# A nanobody against a bacterial uracil-DNA glycosylase, mutation by mutation

## The chemical problem

The site in this talk mixed two kinds of surface. Leucines and alanines on the target's helices, together with Y127, V128, V145 and I150, offered nonpolar ground. Around them sat the acids D95, E96 and D146, the arginines R126, R134, R137 and R148, and a loop, S130 to N132. A binder had to cover the greasy part without burying a charge badly, and still satisfy the polar rim.

The target was a type-4 uracil-DNA glycosylase from Bacillota, an enzyme that removes uracil from DNA. The binder was a nanobody, numbered sequentially along the chain, and it met the target through its three variable loops, CDR1 to CDR3.

Nothing here was measured in a laboratory: the structures came from a prediction model, and each effect was called from that model's own rating of the interface.

Target sequence: MDRYEELVKEIALCKNCVLYEERNMAVAGSGSIGADLMLIGEGPGAEEDKNGVPFVGAAGRLLTDMLDAVDIDRDKLYVTNIVKCRPPKNRTPKDEEAAACLPYLQRQLEIIDPKVILLLGATALRYVLSPNLRITRDRGTWHQVDGRWIMATFHPAALLRDPRKKPDSFDDMVSLKLKIRELGLDV

Starting nanobody: QVQLVESGGGLVQAGGSLRLSCAASGYTPMILEVGWFRQAPGKEREGVAAMHTVLGSTLYADSVKGRFTISRDKGKNTVYLQMDSLKPEDTATYYCAALTAAPGRSGFDHWGQGTQVTVSS

Co-folded model of the target and the binder:
Amino acid sequence: MDRYEELVKEIALCKNCVLYEERNMAVAGSGSIGADLMLIGEGPGAEEDKNGVPFVGAAGRLLTDMLDAVDIDRDKLYVTNIVKCRPPKNRTPKDEEAAACLPYLQRQLEIIDPKVILLLGATALRYVLSPNLRITRDRGTWHQVDGRWIMATFHPAALLRDPRKKPDSFDDMVSLKLKIRELGLDV
Amino acid sequence: QVQLVESGGGLVQAGGSLRLSCAASGYTPMILEVGWFRQAPGKEREGVAAMHTVLGSTLYADSVKGRFTISRDKGKNTVYLQMDSLKPEDTATYYCAALTAAPGRSGFDHWGQGTQVTVSS
Repeated sequence: MDRYEELVKEIALCKNCVLYEERNMAVAGSGSIGADLMLIGEGPGAEEDKNGVPFVGAAGRLLTDMLDAVDIDRDKLYVTNIVKCRPPKNRTPKDEEAAACLPYLQRQLEIIDPKVILLLGATALRYVLSPNLRITRDRGTWHQVDGRWIMATFHPAALLRDPRKKPDSFDDMVSLKLKIRELGLDV
Repeated sequence: QVQLVESGGGLVQAGGSLRLSCAASGYTPMILEVGWFRQAPGKEREGVAAMHTVLGSTLYADSVKGRFTISRDKGKNTVYLQMDSLKPEDTATYYCAALTAAPGRSGFDHWGQGTQVTVSS
């Protein structure tokens, strides 16, 4: 069993925090394990919890539409979340829940080894880059960390709640496409 | 509450090596960054090295680049500072510090009590 298949099985059976108690199923991630672009969101919603696949609800469909608008093929990238289990009523994960789940993300980063990471929302920004960054102030800014390029943008769910954020998010998607071209990546 | 305990300090001759350890306990809030700082008598505390826990990225002060290495133990809450090619000017109290995941935090907010490193010429 390869490293990724073993990781997915561990996540599916995980009971390391209280979120397993009300989940329907854990959602490890989806996409190409050879991907150069990795997207990291907050956690599964209701549709994701039911289907075991990240970003398949309304927010996920908006994400796909935004990627399509800049000719980024979602099938060529890898998508996951900070927590792999749905928080009740889609609440923001608590610190202890994220802490228990982050070792899985570290293993995903090791296995997939993406060149570019897009962080979707404040939770992903906080845990992957720094708790001192704020999504409204710091989205759209590129960071280079150990040979990888990281940028944050609004979570698609925030765009559903406040469509006024869409122009900024589209600018971020264009910036993402330009970075991918600059790096010569096939996404 | 996060608690940090340094160990591994001591007396060493110039050109020698020493390995400091920082053991973290207390799990809420999560530690996102661990840093090593040092303070010599009469001087301000200065940053030496830091590691971000999720991406594993590291940062070093210019004065220690190529000589010091920050690392961590797999599956444990321990971070190390390997100090090679030590110089008398490296003599200081070395502190481990943590930047936690608490909302609204800026800067390192938890500190150890320090361990003394003395480099003799």

In the starting model, CDR1 placed M30 against the target's A99 and L102, and L32 against Y127 and P131. In CDR2, L55 covered V128 and V145, while H52 and T53 made hydrogen bonds. In CDR3, L99 lay against P131 and A101 touched Y127. Each trial below was compared with the reference, meaning the best design up to that point.

## Trial 1: H52K

The first mutation replaced a CDR2 histidine with lysine, H52K. Predicted binding was stronger, and the lysine entered the reference. The side chain of H52 had hydrogen-bonded the backbone of the target's V128 and L129 and had also rested on L129. K52 kept only the bond to the L129 backbone. Elsewhere, binder L55 gained contact with I150, while S106 lost its backbone hydrogen bond to N132. With fewer direct contacts at position 52, the model did not show clearly where the gain came from.

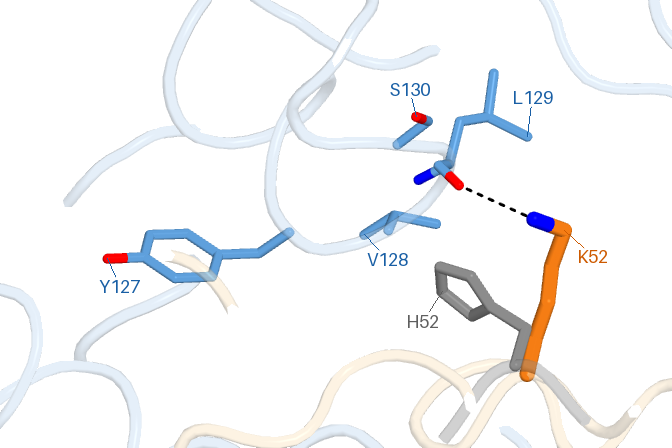
H52K in close-up, with the old side chain in gray, the new one in orange and target residues Y127, V128, L129 and S130 in blue. Each close-up shows one of several predicted models, with close polar atoms joined by dashes; the text follows the consensus of the predictions, so the two can differ.

## Trial 2: A101M

Next came a larger nonpolar side chain in CDR3, A101M. It was predicted to be neutral, so the reference kept its alanine. A101 had made a backbone hydrogen bond to the target's R126. M101 lost that bond but spread over D95 and Y127. One plausible reading is that the new nonpolar contact and the lost polar one roughly offset each other.

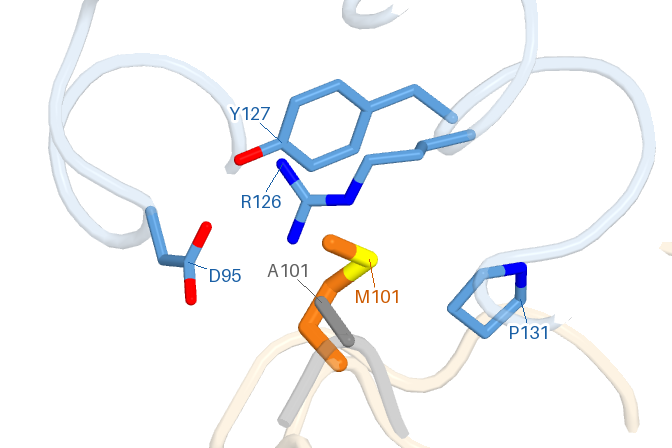
A101M in close-up, with target residues D95, R126, Y127 and P131.

## Trial 3: T53I, A101M and P103S

The same methionine then returned with two partners, T53I in CDR2 and P103S in CDR3. The set was computed to be favorable, and all three mutations were carried forward. I53 preserved the backbone hydrogen bond to the target's Q106 that T53 had made. M101 now touched D95, R126 and Y127. P103 had only brushed D95 and R126, whereas S103 hydrogen-bonded N132, a sensible match of polar partners. Binder M30 also reached Y127.

Since A101M alone had been neutral against this same reference, the gain needed T53I, P103S or some combination. The trial could not say which.

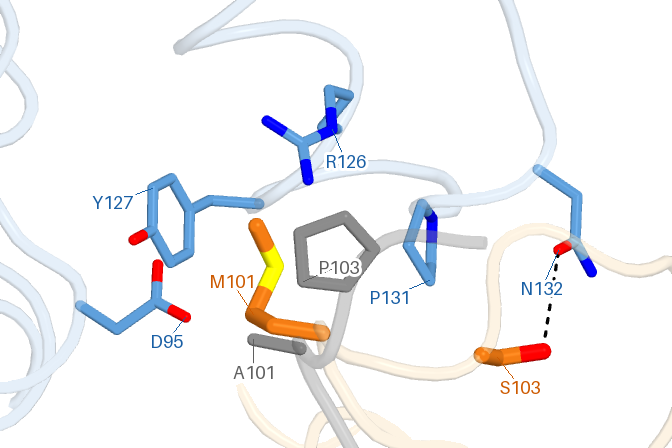
A101M and P103S in close-up, with target residues D95, R126, Y127, P131 and N132.

## Trial 4: L99R

Here a CDR3 leucine became arginine, L99R. The mutation was predicted to be strongly deleterious, and the reference was left unchanged. L99 had been resting on the target's P131, a small nonpolar contact beside the arginine-bearing part of the surface. The model could not settle on a believable placement for the variant, so there were no new contacts to interpret. A likely reason is that a long, charged side chain was a poor substitute for leucine against proline.

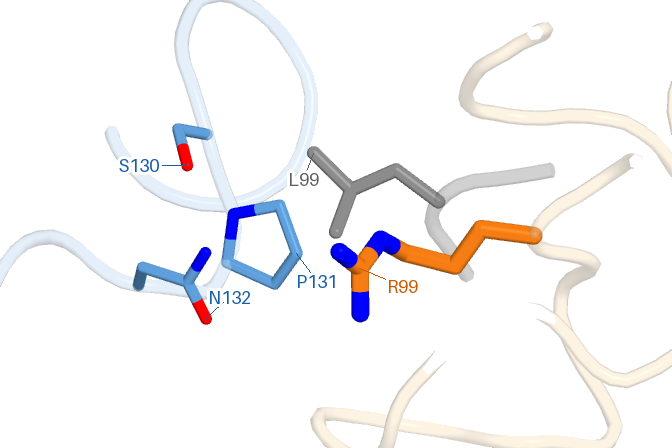
L99R in close-up, with target residues S130, P131 and N132.

## Trial 5: L32S and L55E

Two leucines changed together, L32S in CDR1 and L55E in CDR2. The pair was expected to reduce affinity severely, and neither was kept. In the reference, L32 covered the target's Y127 and P131, and L55 covered V128 and I150. Both replacements were polar, and one was charged, so the variant probably gave up much of its nonpolar grip. The model offered no reliable pose to check this, and the trial could not divide the blame.

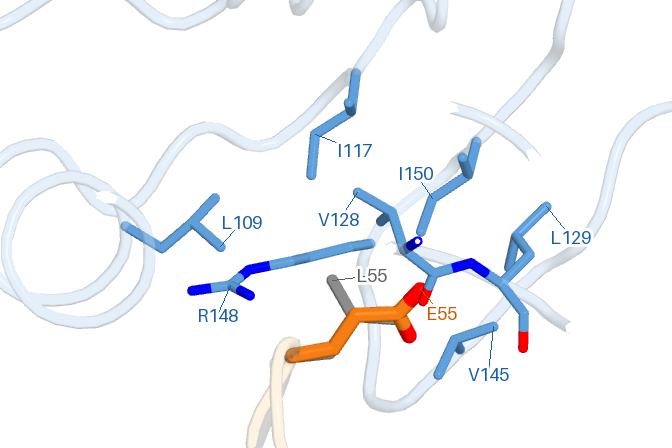
L55E in close-up, laid onto the earlier design's pose, with target residues L109, I117, V128, L129, V145, R148 and I150.

## Trial 6: M30S and S106G

This trial joined M30S in CDR1 with S106G in CDR3. Together they were predicted to be beneficial, and both joined the reference. M30 had lain against A99, L102 and Y127 on the target. S30 gave up those contacts and hydrogen-bonded D95 instead, through both its backbone and its side chain. At the other site, S106 had made only slight contact with N132, while G106 formed a backbone hydrogen bond to it.

There were side effects too: L55 gained a backbone hydrogen bond to R148, and I53 lost its bond to Q106. Small polar serine suited the acid at D95, which may have helped, but the two mutations were never separated.

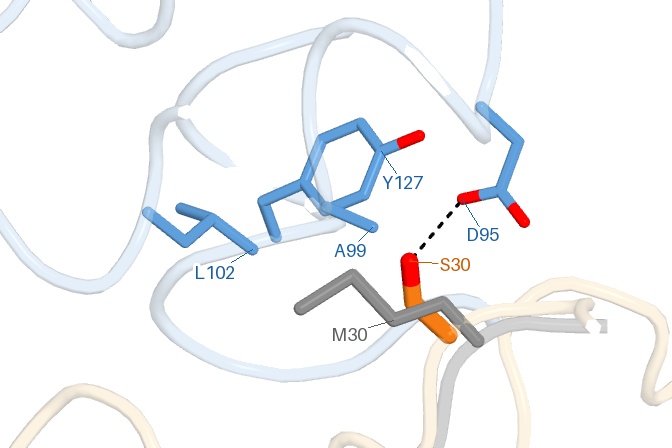
M30S in close-up, with target residues D95, A99, L102 and Y127.

## Trial 7: S57G

A CDR2 serine was then trimmed to glycine, S57G. Predicted binding was again stronger, and G57 was carried forward. S57 had rested on the target's D146; G57 made only light contact with V145 and D146.

The rest of the interface shifted. M101 gained contact with A99 and a backbone hydrogen bond to R126, but S30 lost both bonds to D95 and L55 lost contact with I150. Binder R105 also came near R134, placing two positive charges close together. Perhaps the smaller residue let the neighboring loops settle better, though the contacts only hint at this.

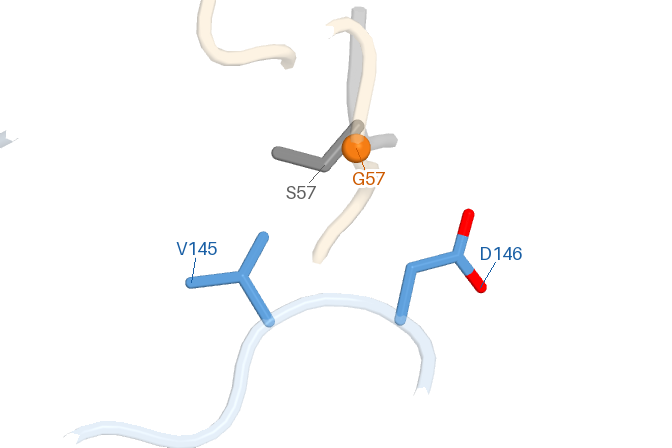
S57G in close-up, with target residues V145 and D146.

## Trial 8: L55W

The leucine at the center of CDR2 was enlarged to tryptophan, L55W. This was computed to be unfavorable, and L55 stayed. The leucine had covered V128 and V145, with a backbone hydrogen bond to R148. Tryptophan actually touched more of the target: V128, V145, R148 and I150, plus a side-chain hydrogen bond to the V128 backbone.

Its neighbors paid for that, as K52 lost contact with V145 and V54 lost contact with V128. The simplest inference is that the big aromatic ring was too bulky for the space and disturbed the residues beside it.

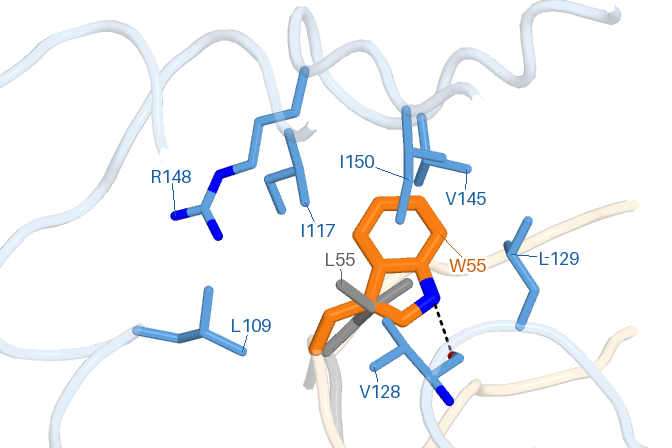
L55W in close-up, with target residues L109, I117, V128, L129, V145, R148 and I150.

## Trial 9: K52H, G57Y and M101A

Three positions changed at once: K52H, G57Y and M101A. The combination was predicted to be highly deleterious, and none of it was adopted. H52 recovered side-chain hydrogen bonds to the backbone of V128 and L129. Y57 lay against V145 and D146, where G57 had scarcely touched them. A101 retained only Y127, whereas M101 had also met D95 and A99 and hydrogen-bonded R126 through its backbone.

Binder V54 lost both L105 and V128. The smaller side chain at 101 and the larger one at 57 are both reasonable suspects, but this trial did not isolate either.

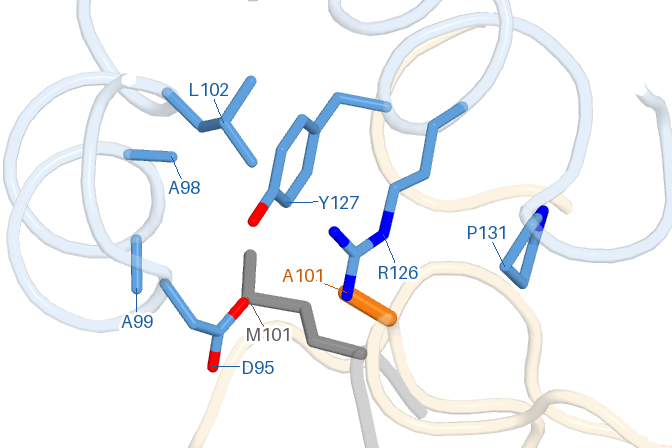
M101A in close-up, with target residues D95, A98, A99, L102, R126, Y127 and P131.

## Trial 10: G56N

A CDR2 glycine became asparagine, G56N. It was expected to enhance affinity, and N56 entered the reference. G56 had no steady contact with the target, and N56 came only within light reach of D146. That is too little to account for the improvement, so its cause stayed open.

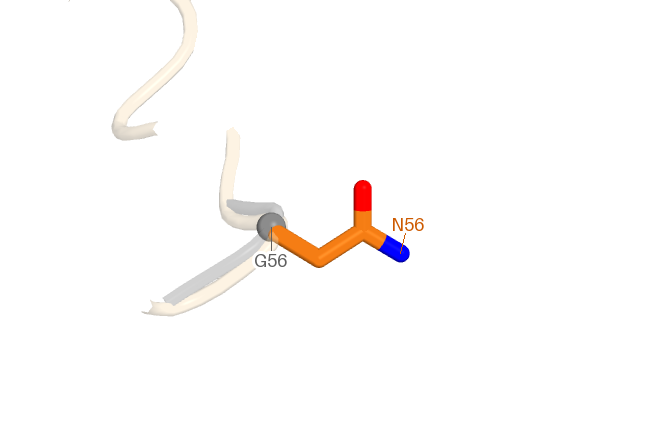
G56N in close-up, with no target residue near enough to be drawn.

## Trial 11: L55E and R105K

L55E appeared again, this time with R105K in CDR3. Predicted binding was far weaker, and the reference stood. L55 had by now covered V128, V145 and I150 and bonded to R148 through its backbone. R105 had rested on R134, with R137 also near, like charges on both sides. Lysine kept that positive charge, so R105K did not relieve the crowding. Glutamate's charge probably suited the nonpolar patch badly, but the model gave no trustworthy pose, and the mutations came as a pair.

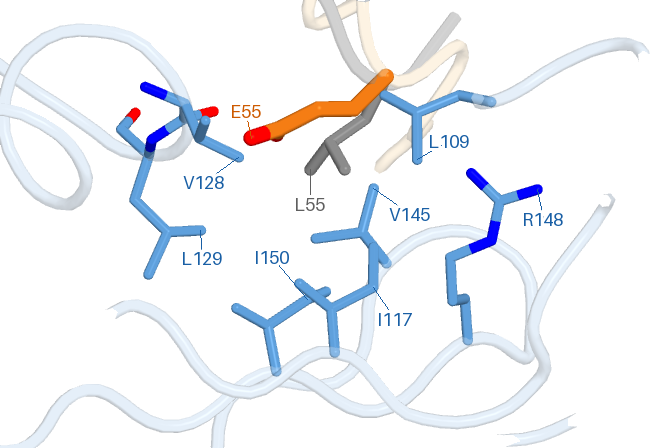
L55E in close-up, laid onto the earlier design's pose, with target residues L109, I117, V128, L129, V145, R148 and I150.

## Trial 12: M101A

Now M101A was tested by itself. It was predicted to be deleterious, and methionine remained. M101 had covered D95, A98, A99 and Y127. A101 held on to Y127 and to the backbone hydrogen bond with R126, but lost the other three. The size of the side chain therefore seems to have mattered here, even though adding it alone in Trial 2 had been neutral in an earlier reference.

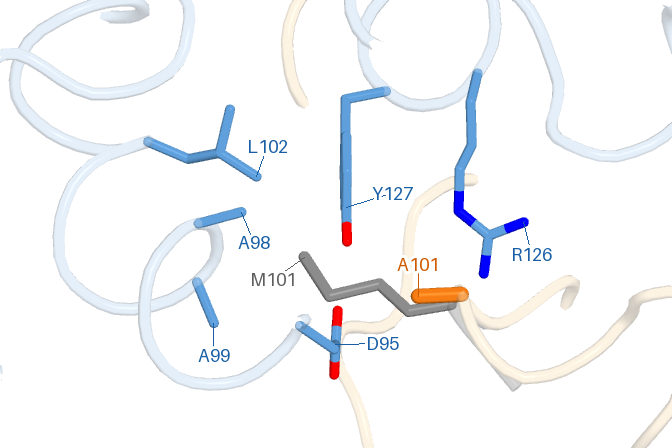
M101A in close-up, with target residues D95, A98, A99, L102, R126 and Y127.

## Trial 13: G104N

In CDR3, a glycine became asparagine, G104N. The change was computed to be neutral, and G104 was retained. Both residues made only glancing contact with P131 and N132. Neighboring R105 gained a backbone hydrogen bond to N132, without a visible benefit overall.

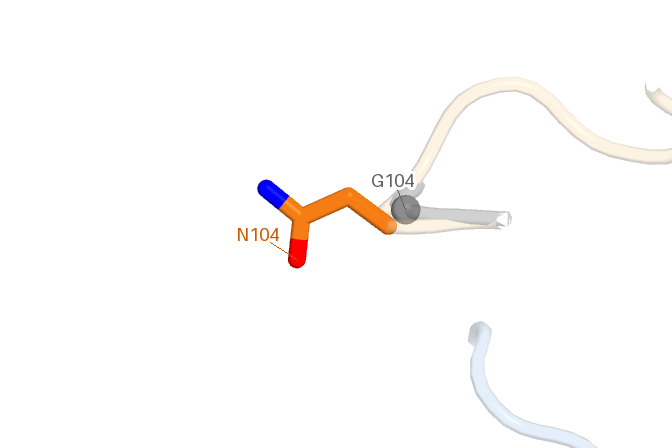
G104N in close-up, with no target residue near enough to be drawn.

## Trial 14: G57H

Position 57 received a histidine, G57H. The mutation was expected to reduce affinity greatly, so glycine stayed. H57 looked well placed locally: it touched V145 and D146 and hydrogen-bonded D146. Binder Y27 even gained contacts with E96. Yet K52 and L55 both lost V145, and V54 lost L105. The likely lesson is one of size, with a bulky side chain at 57 costing more nearby than it earned.

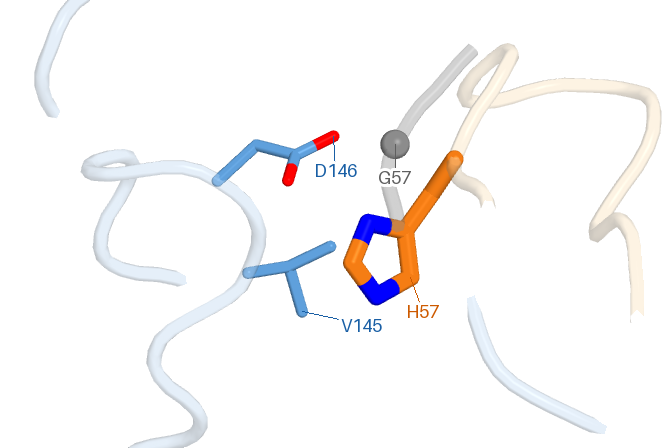
G57H in close-up, with target residues V145 and D146.

## Trial 15: T58V

One position along, threonine became valine, T58V. Predicted binding was essentially unchanged, and T58 was kept. Both side chains only grazed V145 and D146. Swapping a polar group for a nonpolar one of similar size made little difference at so light a contact.

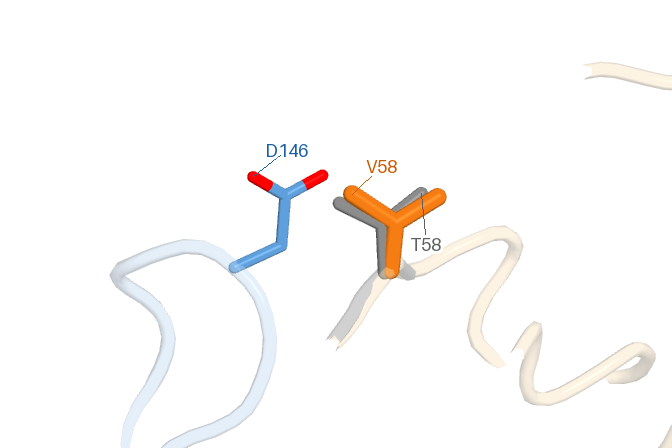
T58V in close-up, with target residue D146.

## Trial 16: M101D

Finally, the CDR3 methionine became aspartate, M101D. It was predicted to be severely deleterious, and M101 stayed. The methionine's contacts with D95, A98, A99 and Y127 all vanished, as did its backbone hydrogen bond to R126, leaving D101 with a slight touch on P131. Binder A102 took over contacts with R126 and Y127, but L59 lost V145 and R105 lost R134. An acid facing the target's own D95, in place of a nonpolar side chain, was probably a poor fit.

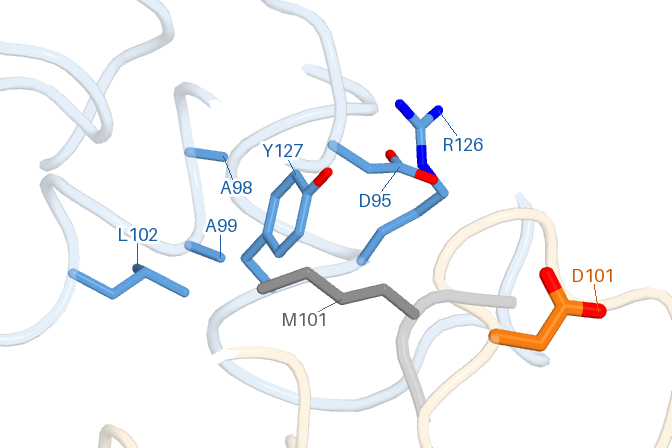
M101D in close-up, with target residues D95, A98, A99, L102, R126 and Y127.

## The design that came through

The best design was the reference left by Trial 10. It carried M30S, H52K, T53I, G56N, S57G, A101M, P103S and S106G, and its predicted binding was far stronger than the starting nanobody's.

Final nanobody: QVQLVESGGGLVQAGGSLRLSCAASGYTPSILEVGWFRQAPGKEREGVAAMKIVLNGTLYADSVKGRFTISRDKGKNTVYLQMDSLKPEDTATYYCAALTMASGRGGFDHWGQGTQVTVSS

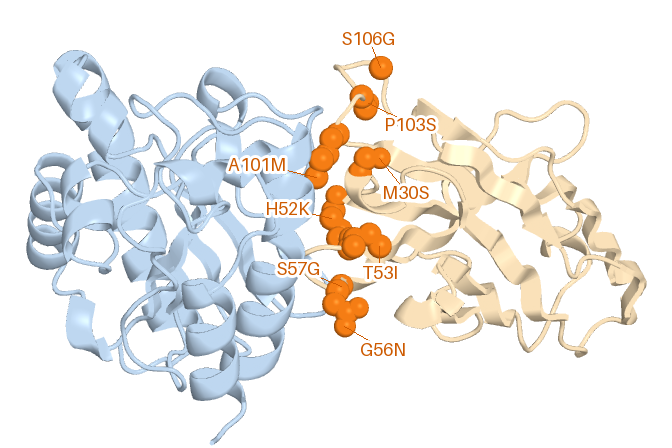
The whole final complex, with the target in pale blue, the binder in pale orange and the side chains that differ from the start as orange spheres.

## What this target wants from a binder

The predictions favor a nonpolar core. L55 should stay a medium-sized nonpolar residue against V128, V145 and I150: tryptophan was worse, and glutamate failed both times, though always in company. V54 and L59 supported the same region. At 101, methionine is favored over alanine and far over aspartate, although its benefit depended on the surrounding design. L99 and L32 appear to want nonpolar side chains near P131, with firmer evidence for L99, which was tested alone.

Around that core, lysine is favored at 52, where it bonded the L129 backbone. Glycine is favored at 57; serine was weaker, and histidine alone was far worse. Asparagine helped at 56 for reasons the contacts do not show. Serine at 30 and 103 and glycine at 106 came in winning groups, so their separate value is unproven.

What to avoid, then, is charge on the nonpolar patch, bulk at 57, and trust in a new contact by itself. L55W and G57H both gained contacts locally while their neighbors lost them, and both were predicted to bind less well.